# Mutating an antibody Fv against a Eubacteriales protein domain

The target is a large polyvalent protein associated domain-containing protein from Eubacteriales, and the sequence used here may be just one domain of it.

Target sequence: MMDFMKACDLARNIFVKRDYKDGLCEIFDSGDRWIFFGRIFEEGVVEYGNCPVTVDKETGQCEDFPISDIQNYDLYYESKPIKVPSEYVIKD

The site combines a helical stretch rich in tyrosines and acidic residues with neighbouring strands and loops. The binder is an antibody Fv of 233 residues, numbered sequentially along each chain.

Starting heavy (VH) and light (VL) sequences: VH: EVKLEESGGGLVQAGGSMKLSCVASGFTFSEHSINWVRQSPEKGLEWVAEIKSKAEGSATHYAESVKGRFSISRDDSRSTVYLQMNNLRAEDTGIYYCTRAKAWFLNDAAYWGQGTSVTVSS VL: DIVLTQSPASLAVSPGQRATISCRPSESLKEDEINYLNWFQQKPGQPPKLLIYAASNLKSGVPARFTGSGSGTDFSLNIHPMEEDDIAMYFCQQYLQSPITFGGGTKLEIK

Computed backbone of the complex, before any changes:
């Protein structure tokens, strides 16, 4: 079983490696996975929807979750939002 | 649980002023834009104003019908959005809702408050 | 701004029959296989309640007699069979671009 705070660390580290802002801007609970959204660095880059990542609640497996895929769109839209823990909120 | 709660409505004479509040809870307020949408029998649902997230510089946008008379602002420390309404007209009468999208990158009205009633008498 | 032309303004339907409400945007709402259109139901004294998102996806907890269809610039909401609980105002809303805009609404009644 994957700990939620550890899942936040995994997603945050993935986003940092992608040169996104350090932290998380949204989290959803889809049932078997958490869905994490990051925010791209704003240096004139207009990126439509940062590519979110999922963390499997059982295995901790991380996968990309492109929202342009209609099935992924439906999944997160039905998912329950989770308040981002204060230590993972993006600081500007 | 995402919650939005409007307050500050009531009766006001034409030409008067009123300030509405929208208190938010259950989410990271600074990452989200907030909209005001009003409803009247004559015009139905009408978007009024938007304030972008703090992350996006809290930029403001207004419907043409309220530009120059209404001012939207936010206080992220109180998770609150305000709508200052000046020089009110009879056509501003309606129920005022604050709304939030499902996710920060969307524009939908996924979450609604219960609304606050504004009546502008002539 | 994207204008949503909703018709009819008022509709009376016998119980058990089909109600059909049209929403026609001034520009296409389709991007990357997603149609950015919502349908709302509103009963007196309540805020709008989301029924259908992305034109055709039924929000969980909404009865299966509600069906959304269409794409691009032509959308419809169907209710079949019509029940007394469905007496309400119905609105479409686009969320492809800012500002968000709404259709003029359709009052649905029992005939």
């Amino acid at each position: 079983m994957m700990d939620f705070m550890k899942a936040c660390d995994l997603a945050r580290n993935i986003f940092v490696k992608r040169d996104y802002k350090d932290g998380l801007c949204e989290i959803f609970d889809s049932g078997d996975r958490w869905i994490f959204f990051g925010r791209i660095f704003e240096e004139g880059v207009v990126e439509y929807g940062n590519c979110p990542v999922t963390v499997d609640k059982e295995t901790g497996q991380c996968e990309d979750f492109p929202i342009s895929d209609i099935q992924n769109y439906d999944l997160y839209y039905e998912s329950k939002p989770i308040k981002v823990p204060s230590e993972y909120v993006i600081k500007d | 649980e995402v919650k939005l709660e409007e307050s500050g409505g009531g009766l006001v004479q034409a030409g008067g002023s009123m300030k509405l509040s929208c208190v938010a809870s259950g989410f990271t307020f600074s990452e989200h834009s907030i909209n005001w949408v009003r409803q009247s029998p004559e015009k139905g649902l009408e978007w009024v104003a938007e304030i972008k997230s703090k992350a996006e510089g809290s930029a403001t946008h207004y419907a043409e019908s309220v530009k120059g008379r209404f001012s939207i602002s936010r206080d992220d420390s109180r998770s609150t959005v305000y709508l200052q309404m000046n020089n009110l007209r009879a056509e501003d009468t309606g129920i005022y809702y604050c709304t939030r999208a499902k996710a920060w990158f969307l524009n939908d009205a996924a979450y609604w408050g219960q609304g606050t009633s504004v009546t502008v008498s002539s | 701004d994207i204008v949503l032309t909703q018709s009819p303004a008022s509709l009376a339907v016998s119980p058990g029959q089909r109600a059909t409400i049209s929403c026609r945007p001034s520009e296409s709402l389709k991007e990357d296989e997603i149609n950015y259109l919502n349908w709302f139901q509103q009963k007196p004294g309540q805020p709008p309640k989301l029924l259908i998102y992305a034109a055709s996806n039924l929000k969980s907890g909404v009865p299966a007699r509600f069906t959304g269809s269409g794409s691009g610039t032509d959308f419809s909401l169907n209710i079949h069979p019509m029940e007394e609980d469905d007496i309400a105002m119905y609105f479409c809303q686009q969320y492809l671009q800012s500002p968000i805009t709404f259709g003029g609404g359709t009052k649905l009644e029992i005939k």

None of these antibodies has been made or assayed; every structure and binding effect is a computed prediction.

In the starting model, CDR-H3 reaches from target Cys25 and Glu26 across to Tyr76 and Tyr77, and CDR-H1 meets target Glu26 and Arg39. The light chain lies along target Tyr73, Asp74, Tyr77 and Glu78. Each candidate is built on the best design so far, the incumbent, and compared with it. Antibody residues are labelled heavy or light.

## Heavy Asp108Asn and light Asn57Asp

Heavy Asp108Asn with light Asn57Asp gives a large predicted loss. In the incumbent, heavy Asp108 of CDR-H3 lies against target Tyr77 and hydrogen-bonds to it, while light Asn57 of CDR-L2 hydrogen-bonds to target Asp74. The candidate cannot be placed reliably on the target, so its new contacts are unknown. Asparagine is a weaker acceptor for a tyrosine hydroxyl, and the new aspartate would face another acid. Either could be responsible, and the starting design remains the incumbent.

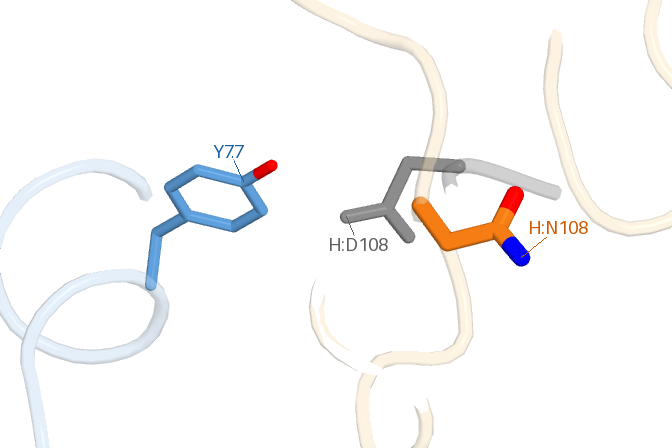
Heavy Asp108Asn beside target Tyr77, with the old side chain in gray, the new one in orange and the target in blue. Dashes in these pictures mark polar contacts in a single prediction; the text counts only contacts that most of the models share.

## Heavy Trp104Ala and light Asn57Gln

Together, heavy Trp104Ala and light Asn57Gln are predicted to boost binding. Heavy Trp104 of CDR-H3 rests on target Cys25 and Glu26. Alanine gives up that packing but keeps the hydrogen bond to Glu26, which comes from the backbone and needs no particular side chain. Light Gln57 trades the bond to target Asp74 for contact with Ile70, and light Tyr53 now bonds to Asp74 instead. The indole appears dispensable, though the gain cannot be assigned to one mutation. Both are carried forward.

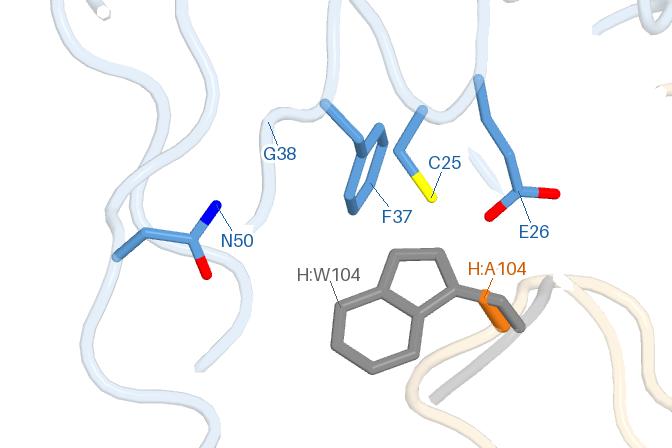
Heavy Trp104Ala among target Cys25, Glu26, Phe37, Gly38 and Asn50.

## Heavy Glu31Gln and light Ser98Gly

The candidate with heavy Glu31Gln and light Ser98Gly underperforms in silico. At heavy 31 in CDR-H1, the salt bridge to target Arg39 gives way to a backbone hydrogen bond, while contact with Cys25 persists. Light 98 in CDR-L3 has no lasting target contact as either residue. Light Ile34 gains target Ser68, but heavy Glu56 loses target Val46 and heavy Phe105 loses target Tyr48. The missing charge or a more flexible CDR-L3 could each contribute, and neither mutation is kept.

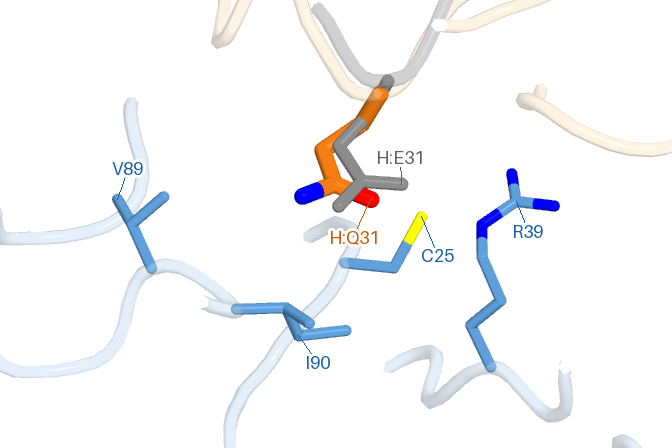
Heavy Glu31Gln with target Cys25, Arg39, Val89 and Ile90.

## Heavy Leu106Ser and heavy Ala110Leu

Heavy Leu106Ser and heavy Ala110Leu, both in CDR-H3, yield a predicted gain. Heavy Leu106 touches target Tyr73, Tyr76 and Tyr77, whereas serine only grazes Tyr76. Heavy 110 stays at the fringe of Tyr77.

Around them, heavy Lys102 adds a hydrogen bond to the backbone of target Tyr76, heavy Ala104 settles against target Glu26, and light Ile34 reaches target Ser68. Heavy Glu31 and His32 lose their packing with target Cys25 and Glu26, respectively. The loop may seat better with its bulk redistributed, although the two mutations are not tested apart. This candidate becomes the incumbent.

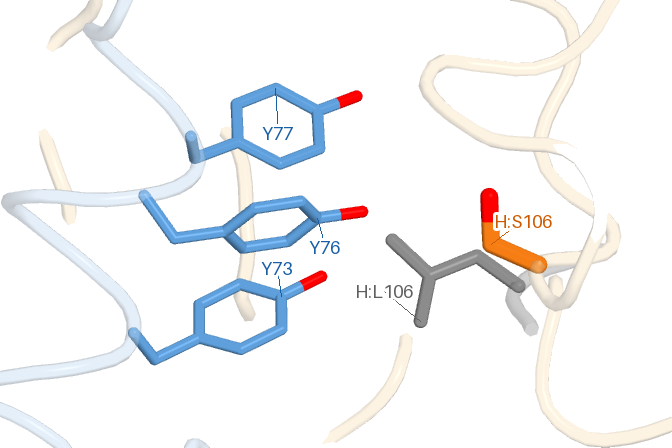
Heavy Leu106Ser next to target Tyr73, Tyr76 and Tyr77.

## Light Ser60Val

Light Ser60Val is predicted to be strongly deleterious. This CDR-L2 serine holds target Glu78 through both its backbone and its hydroxyl, and with valine the model finds no dependable binding arrangement. Valine cannot donate a side-chain hydrogen bond, and it puts a branched nonpolar group next to a carboxylate. The loss of the hydroxyl is a likely cause. Serine stays.

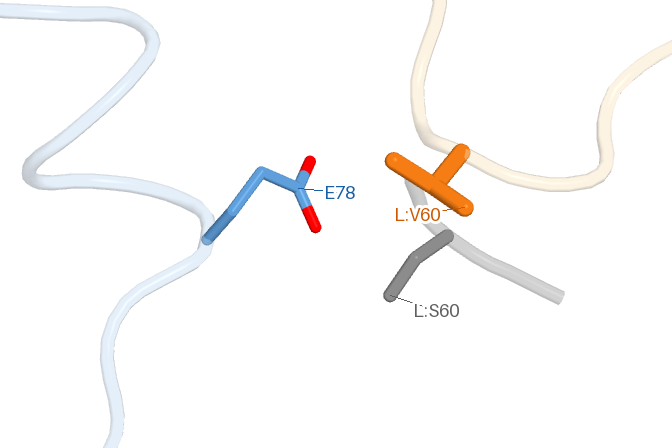
Light Ser60Val beside target Glu78.

## Heavy Glu31Asn and heavy Tyr111Leu

With heavy Glu31Asn and heavy Tyr111Leu, the antibody is less likely to bind, by the model. Heavy Asn31 replaces the salt bridge with hydrogen bonds to target Arg39 and the backbone of Cys25. Heavy Tyr111, at the base of CDR-H3, only brushes target Pro81, and leucine makes no stable contact. Further along the loop, heavy Phe105 loses target Tyr76 and heavy Asp108 loses Tyr77 altogether. Tyr111 may therefore help position CDR-H3, but the pair leaves this unproven. The incumbent stands.

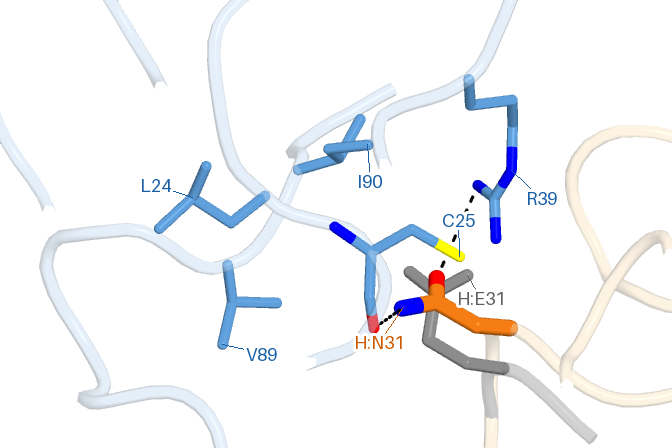
Heavy Glu31Asn with target Leu24, Cys25, Arg39, Val89 and Ile90.

## Heavy Ala103Met and heavy Phe105His

Combining heavy Ala103Met with heavy Phe105His is predicted to diminish binding sharply. In the incumbent, heavy Ala103 fits against target Phe28 and Tyr76, and heavy Phe105 sits among target Phe37, Tyr48, Ile67 and Tyr76. No credible complex emerges for the candidate. Methionine needs more room than alanine, and histidine brings polar nitrogens into a largely hydrophobic patch, so either could upset this part of CDR-H3. Both are discarded.

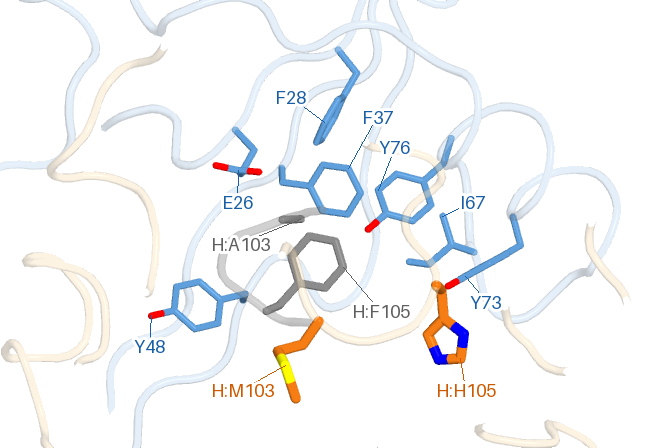
Heavy Ala103Met and Phe105His laid onto the incumbent's pose, with target Glu26, Phe28, Phe37, Tyr48, Ile67, Tyr73 and Tyr76.

## Heavy Thr28Ile

Heavy Thr28Ile is predicted to be neutral. The CDR-H1 threonine skims target Lys83 and Val84, and isoleucine forms no persistent contact. Light Lys59 gains contact with target Tyr77, while heavy Lys102 loses its bond to the Tyr76 backbone. This position seems too peripheral for extra hydrophobicity to pay, and the incumbent keeps threonine.

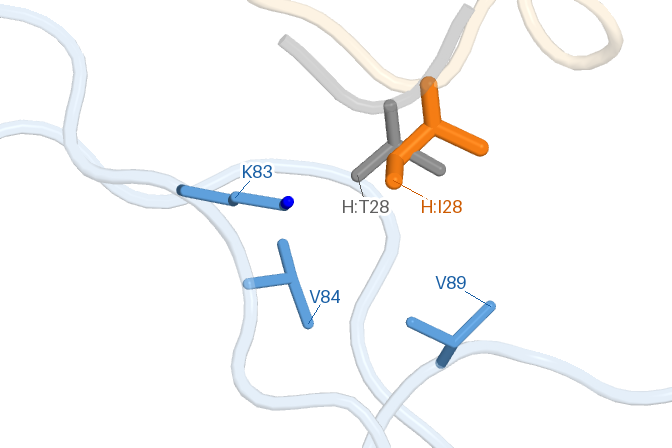
Heavy Thr28Ile near target Lys83, Val84 and Val89.

## Heavy Ala103Leu

On its own, heavy Ala103Leu produces a large predicted loss. Leucine keeps alanine's contacts with target Phe28 and Tyr76 and extends to Glu26 and Phe37. Meanwhile heavy Phe105 loses both Phe37 and Tyr76. The two antibody side chains apparently compete for one aromatic surface, so enlarging the first displaces the second. More contact at the mutated residue can thus mean a poorer predicted interface. Alanine is retained.

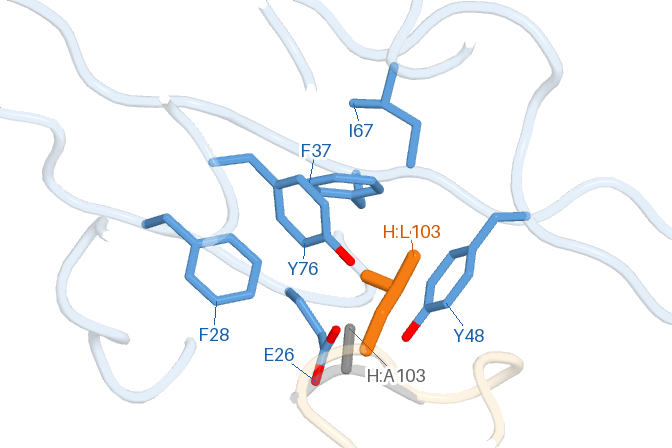
Heavy Ala103Leu among target Glu26, Phe28, Phe37, Tyr48, Ile67 and Tyr76.

## Heavy Ala103Ile and light Asp32Leu

Heavy Ala103Ile paired with light Asp32Leu underperforms badly in silico. The mutations replace the methyl group facing target Phe28 and Tyr76 and a CDR-L1 aspartate that touches target Ser68. The candidate's placement is too uncertain to read contacts from. Crowding at heavy 103 would fit the methionine and leucine results, though light Leu32 may add a cost of its own. Neither mutation is adopted.

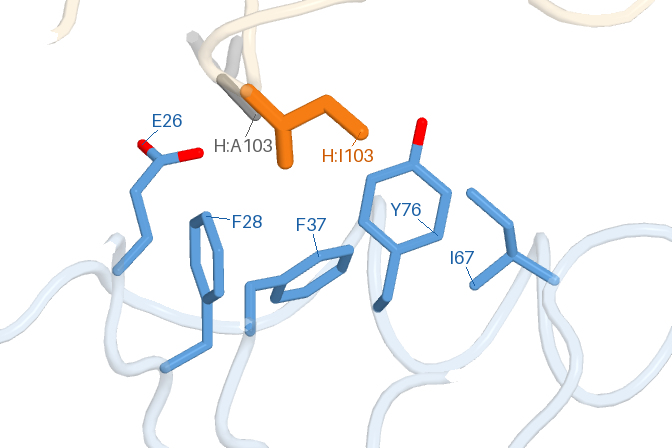
Heavy Ala103Ile with target Glu26, Phe28, Phe37, Ile67 and Tyr76.

## Light Leu58Tyr and light Ser60Ala

Light Leu58Tyr and light Ser60Ala make binding far less likely, by the model. Light Leu58 of CDR-L2 lies at the edge of target Glu78, the residue that light Ser60 hydrogen-bonds, and the candidate has no well-defined bound position. Alanine is small, so this result, taken with valine's, points toward the missing hydroxyl more than toward bulk. The accompanying tyrosine keeps that inference tentative. The incumbent is unchanged.

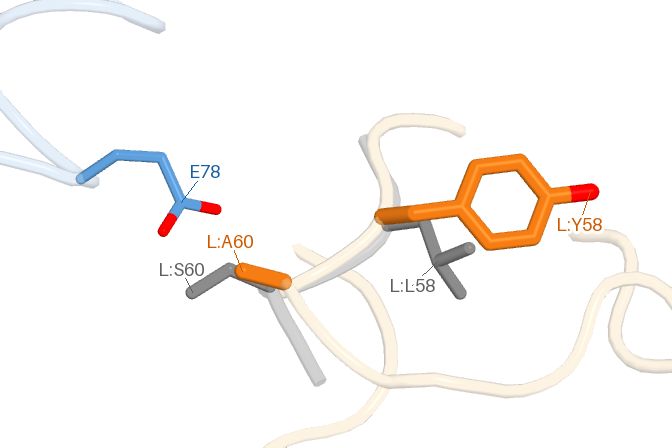
Light Ser60Ala and Leu58Tyr laid onto the incumbent's pose beside target Glu78.

## Heavy Glu31Gln and light Gln57Arg

Heavy Glu31Gln with light Gln57Arg leaves predicted binding about the same. Heavy Gln31 gives up the salt bridge to target Arg39 and only brushes Leu24, Cys25, Val89 and Ile90. In the current incumbent, light Gln57 touches target Ile70 and Asp74 and hydrogen-bonds to the latter. Arginine keeps both contacts and turns the bond into a salt bridge, while heavy Ala104 loses its packing with target Glu26. The two mutations may offset each other, or both may matter little. Neither is carried forward.

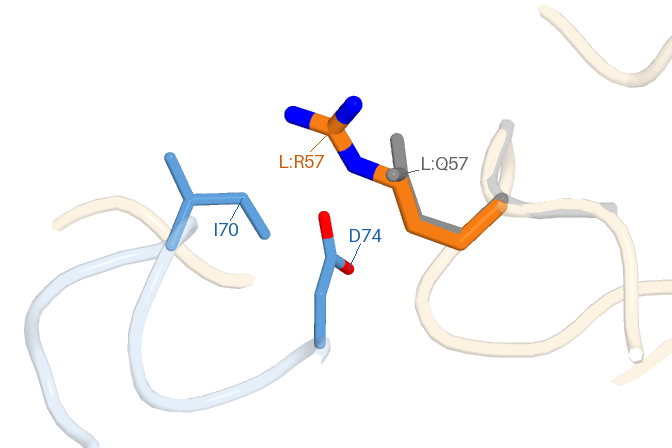
Light Gln57Arg with target Ile70 and Asp74.

## Heavy Phe105Met and light Leu58Asn

A predicted loss follows heavy Phe105Met and light Leu58Asn. Heavy Met105 retains target Phe37 but gives up Tyr48, Ile67 and Tyr76. Light 58 remains marginal to target Glu78. Heavy Ala104 also loses packing with target Glu26, and light Gln57 with target Ile70. A flexible methionine probably cannot span the patch as a flat ring does, although a contribution from light Asn58 is not excluded. The incumbent holds.

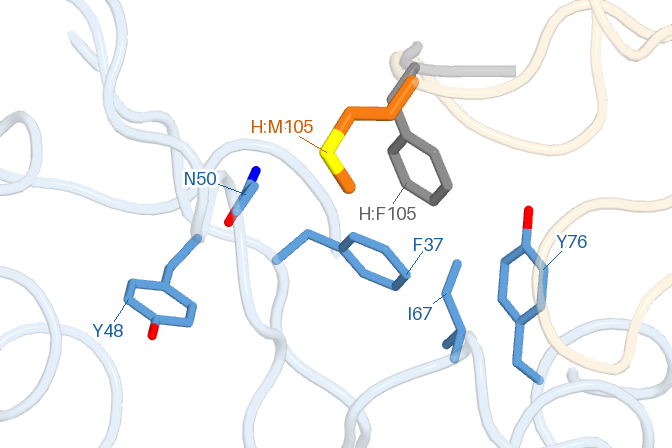
Heavy Phe105Met among target Phe37, Tyr48, Asn50, Ile67 and Tyr76.

## Light Ile100Met

Light Ile100Met outperforms the incumbent in silico. Neither side chain at this CDR-L3 position has a sustained target contact. Heavy Leu110 now lies properly against target Tyr77, while heavy Ala104 loses packing with target Glu26. These shifts do not clearly explain the gain, though the end of CDR-L3 commonly meets the heavy chain and could adjust CDR-H3 indirectly. The methionine joins the incumbent.

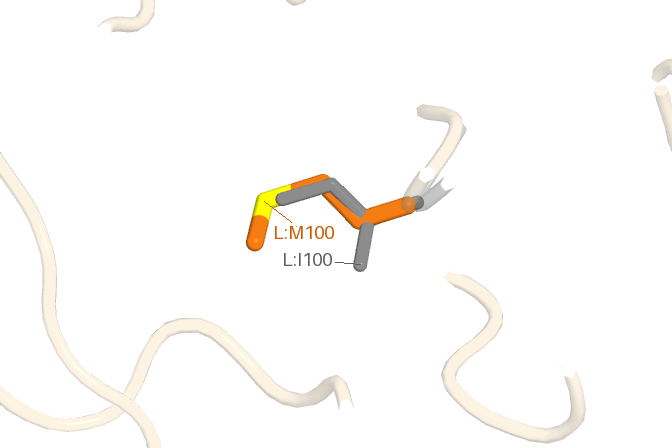
Light Ile100Met, with no target residue close enough to be drawn.

## Heavy Asp108Lys

Heavy Asp108Lys is predicted to diminish binding severely. The aspartate touches and hydrogen-bonds to target Tyr77, and with lysine no trustworthy complex is found. Lysine is longer, oppositely charged and unable to accept a hydrogen bond with its side chain. This single mutation shows that the position is sensitive in the model, and the earlier asparagine result is consistent with a need for the carboxylate. Aspartate stays.

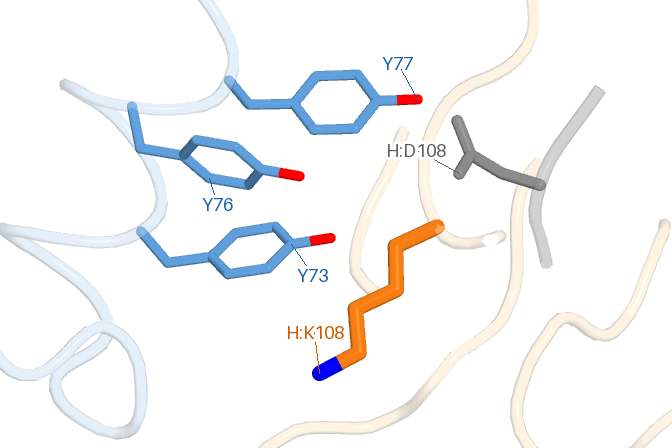
Heavy Asp108Lys laid onto the incumbent's pose, with target Tyr73, Tyr76 and Tyr77.

## Heavy Glu31Gln

Tested alone, heavy Glu31Gln brings no appreciable predicted change. The salt bridge to target Arg39 disappears, leaving glancing contact with Cys25 and Val89. That ion pair seems to contribute little, perhaps because water competes for it at the rim of the site. The earlier loss with light Ser98Gly may therefore reflect the glycine or the different background, and light Gln57Arg was probably near neutral itself. The incumbent keeps glutamate.

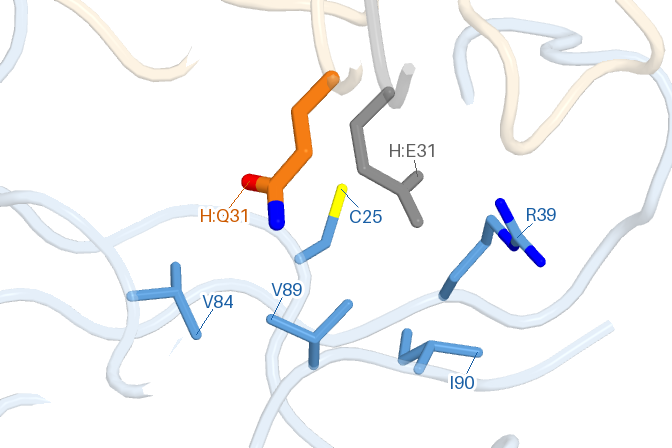
Heavy Glu31Gln with target Cys25, Arg39, Val84, Val89 and Ile90.

## Heavy Tyr111Thr and light Tyr95Phe

Heavy Tyr111Thr with light Tyr95Phe is predicted to be highly deleterious. Light Phe95 in CDR-L3 still touches target Tyr73 but lacks the hydroxyl that bonded to it. Heavy Thr111 loses the faint contact with target Pro81. Heavy Ala55 gains target Arg39 and light Tyr53 bonds to target Asp74, yet heavy Phe105 slips off target Tyr76, as it did in the candidate carrying heavy Tyr111Leu. Both the lost hydrogen bond and a less supported CDR-H3 are plausible causes. Neither mutation is kept.

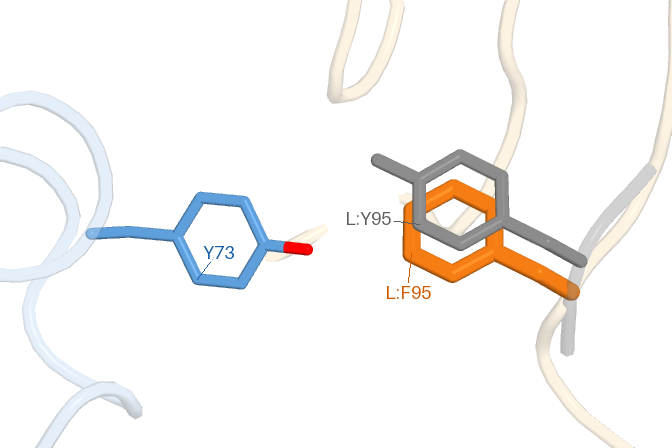
Light Tyr95Phe beside target Tyr73.

## The resulting design

The best design overall carries heavy Trp104Ala, Leu106Ser and Ala110Leu with light Asn57Gln and Ile100Met. It far outperforms the starting antibody in silico, and its predicted interface is moderately confident.

Final sequences: VH: EVKLEESGGGLVQAGGSMKLSCVASGFTFSEHSINWVRQSPEKGLEWVAEIKSKAEGSATHYAESVKGRFSISRDDSRSTVYLQMNNLRAEDTGIYYCTRAKAAFSNDALYWGQGTSVTVSS VL: DIVLTQSPASLAVSPGQRATISCRPSESLKEDEINYLNWFQQKPGQPPKLLIYAASQLKSGVPARFTGSGSGTDFSLNIHPMEEDDIAMYFCQQYLQSPMTFGGGTKLEIK

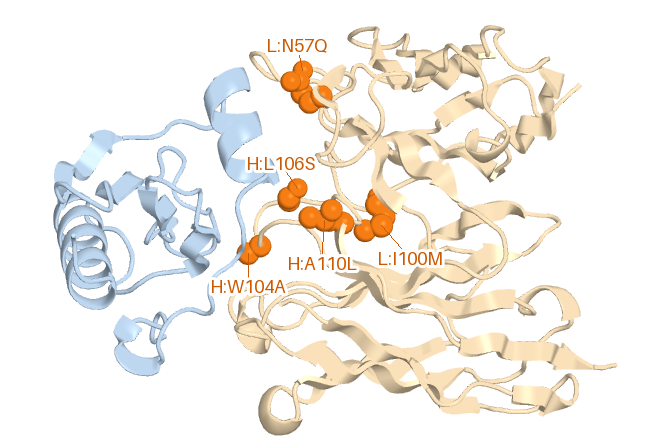
The whole final complex, with the target in pale blue, the antibody in pale orange and the side chains that differ from the start as orange spheres.

## What this target wants from a binder

The predictions favor a CDR-H3 fitted closely to the target's aromatic surface. Heavy 105 suits a phenylalanine spanning target Phe37, Tyr48, Ile67 and Tyr76, with a small alanine at heavy 103 leaving it room. Every losing candidate with a readable structure gives up some of that phenylalanine's contact. Heavy Asp108 supplies an acceptor for target Tyr77, and heavy Lys102, never mutated here, bonds to the target backbone at Tyr76, Tyr77 and Ser79. Small residues at heavy 104 and 106 and leucine at heavy 110 are favored, though only as parts of pairs.

On the light chain, the predictions favor hydrogen-bond donors along the target's acidic helical face. Light Ser60 holds target Glu78 alongside light Tyr53 and Lys59, and glutamine or arginine at light 57 meets target Asp74. Light Tyr95 offers a hydroxyl to target Tyr73, and methionine is preferred at light 100, away from the target.

The clearest things to avoid are bulk at heavy 103, lysine at heavy 108 and a nonpolar residue at light 60. Paired results also caution against an acid at light 57 and against replacing heavy Phe105, heavy Tyr111 or light Tyr95. At the rim, neither the charge at heavy 31 nor added hydrophobicity at heavy 28 makes much predicted difference.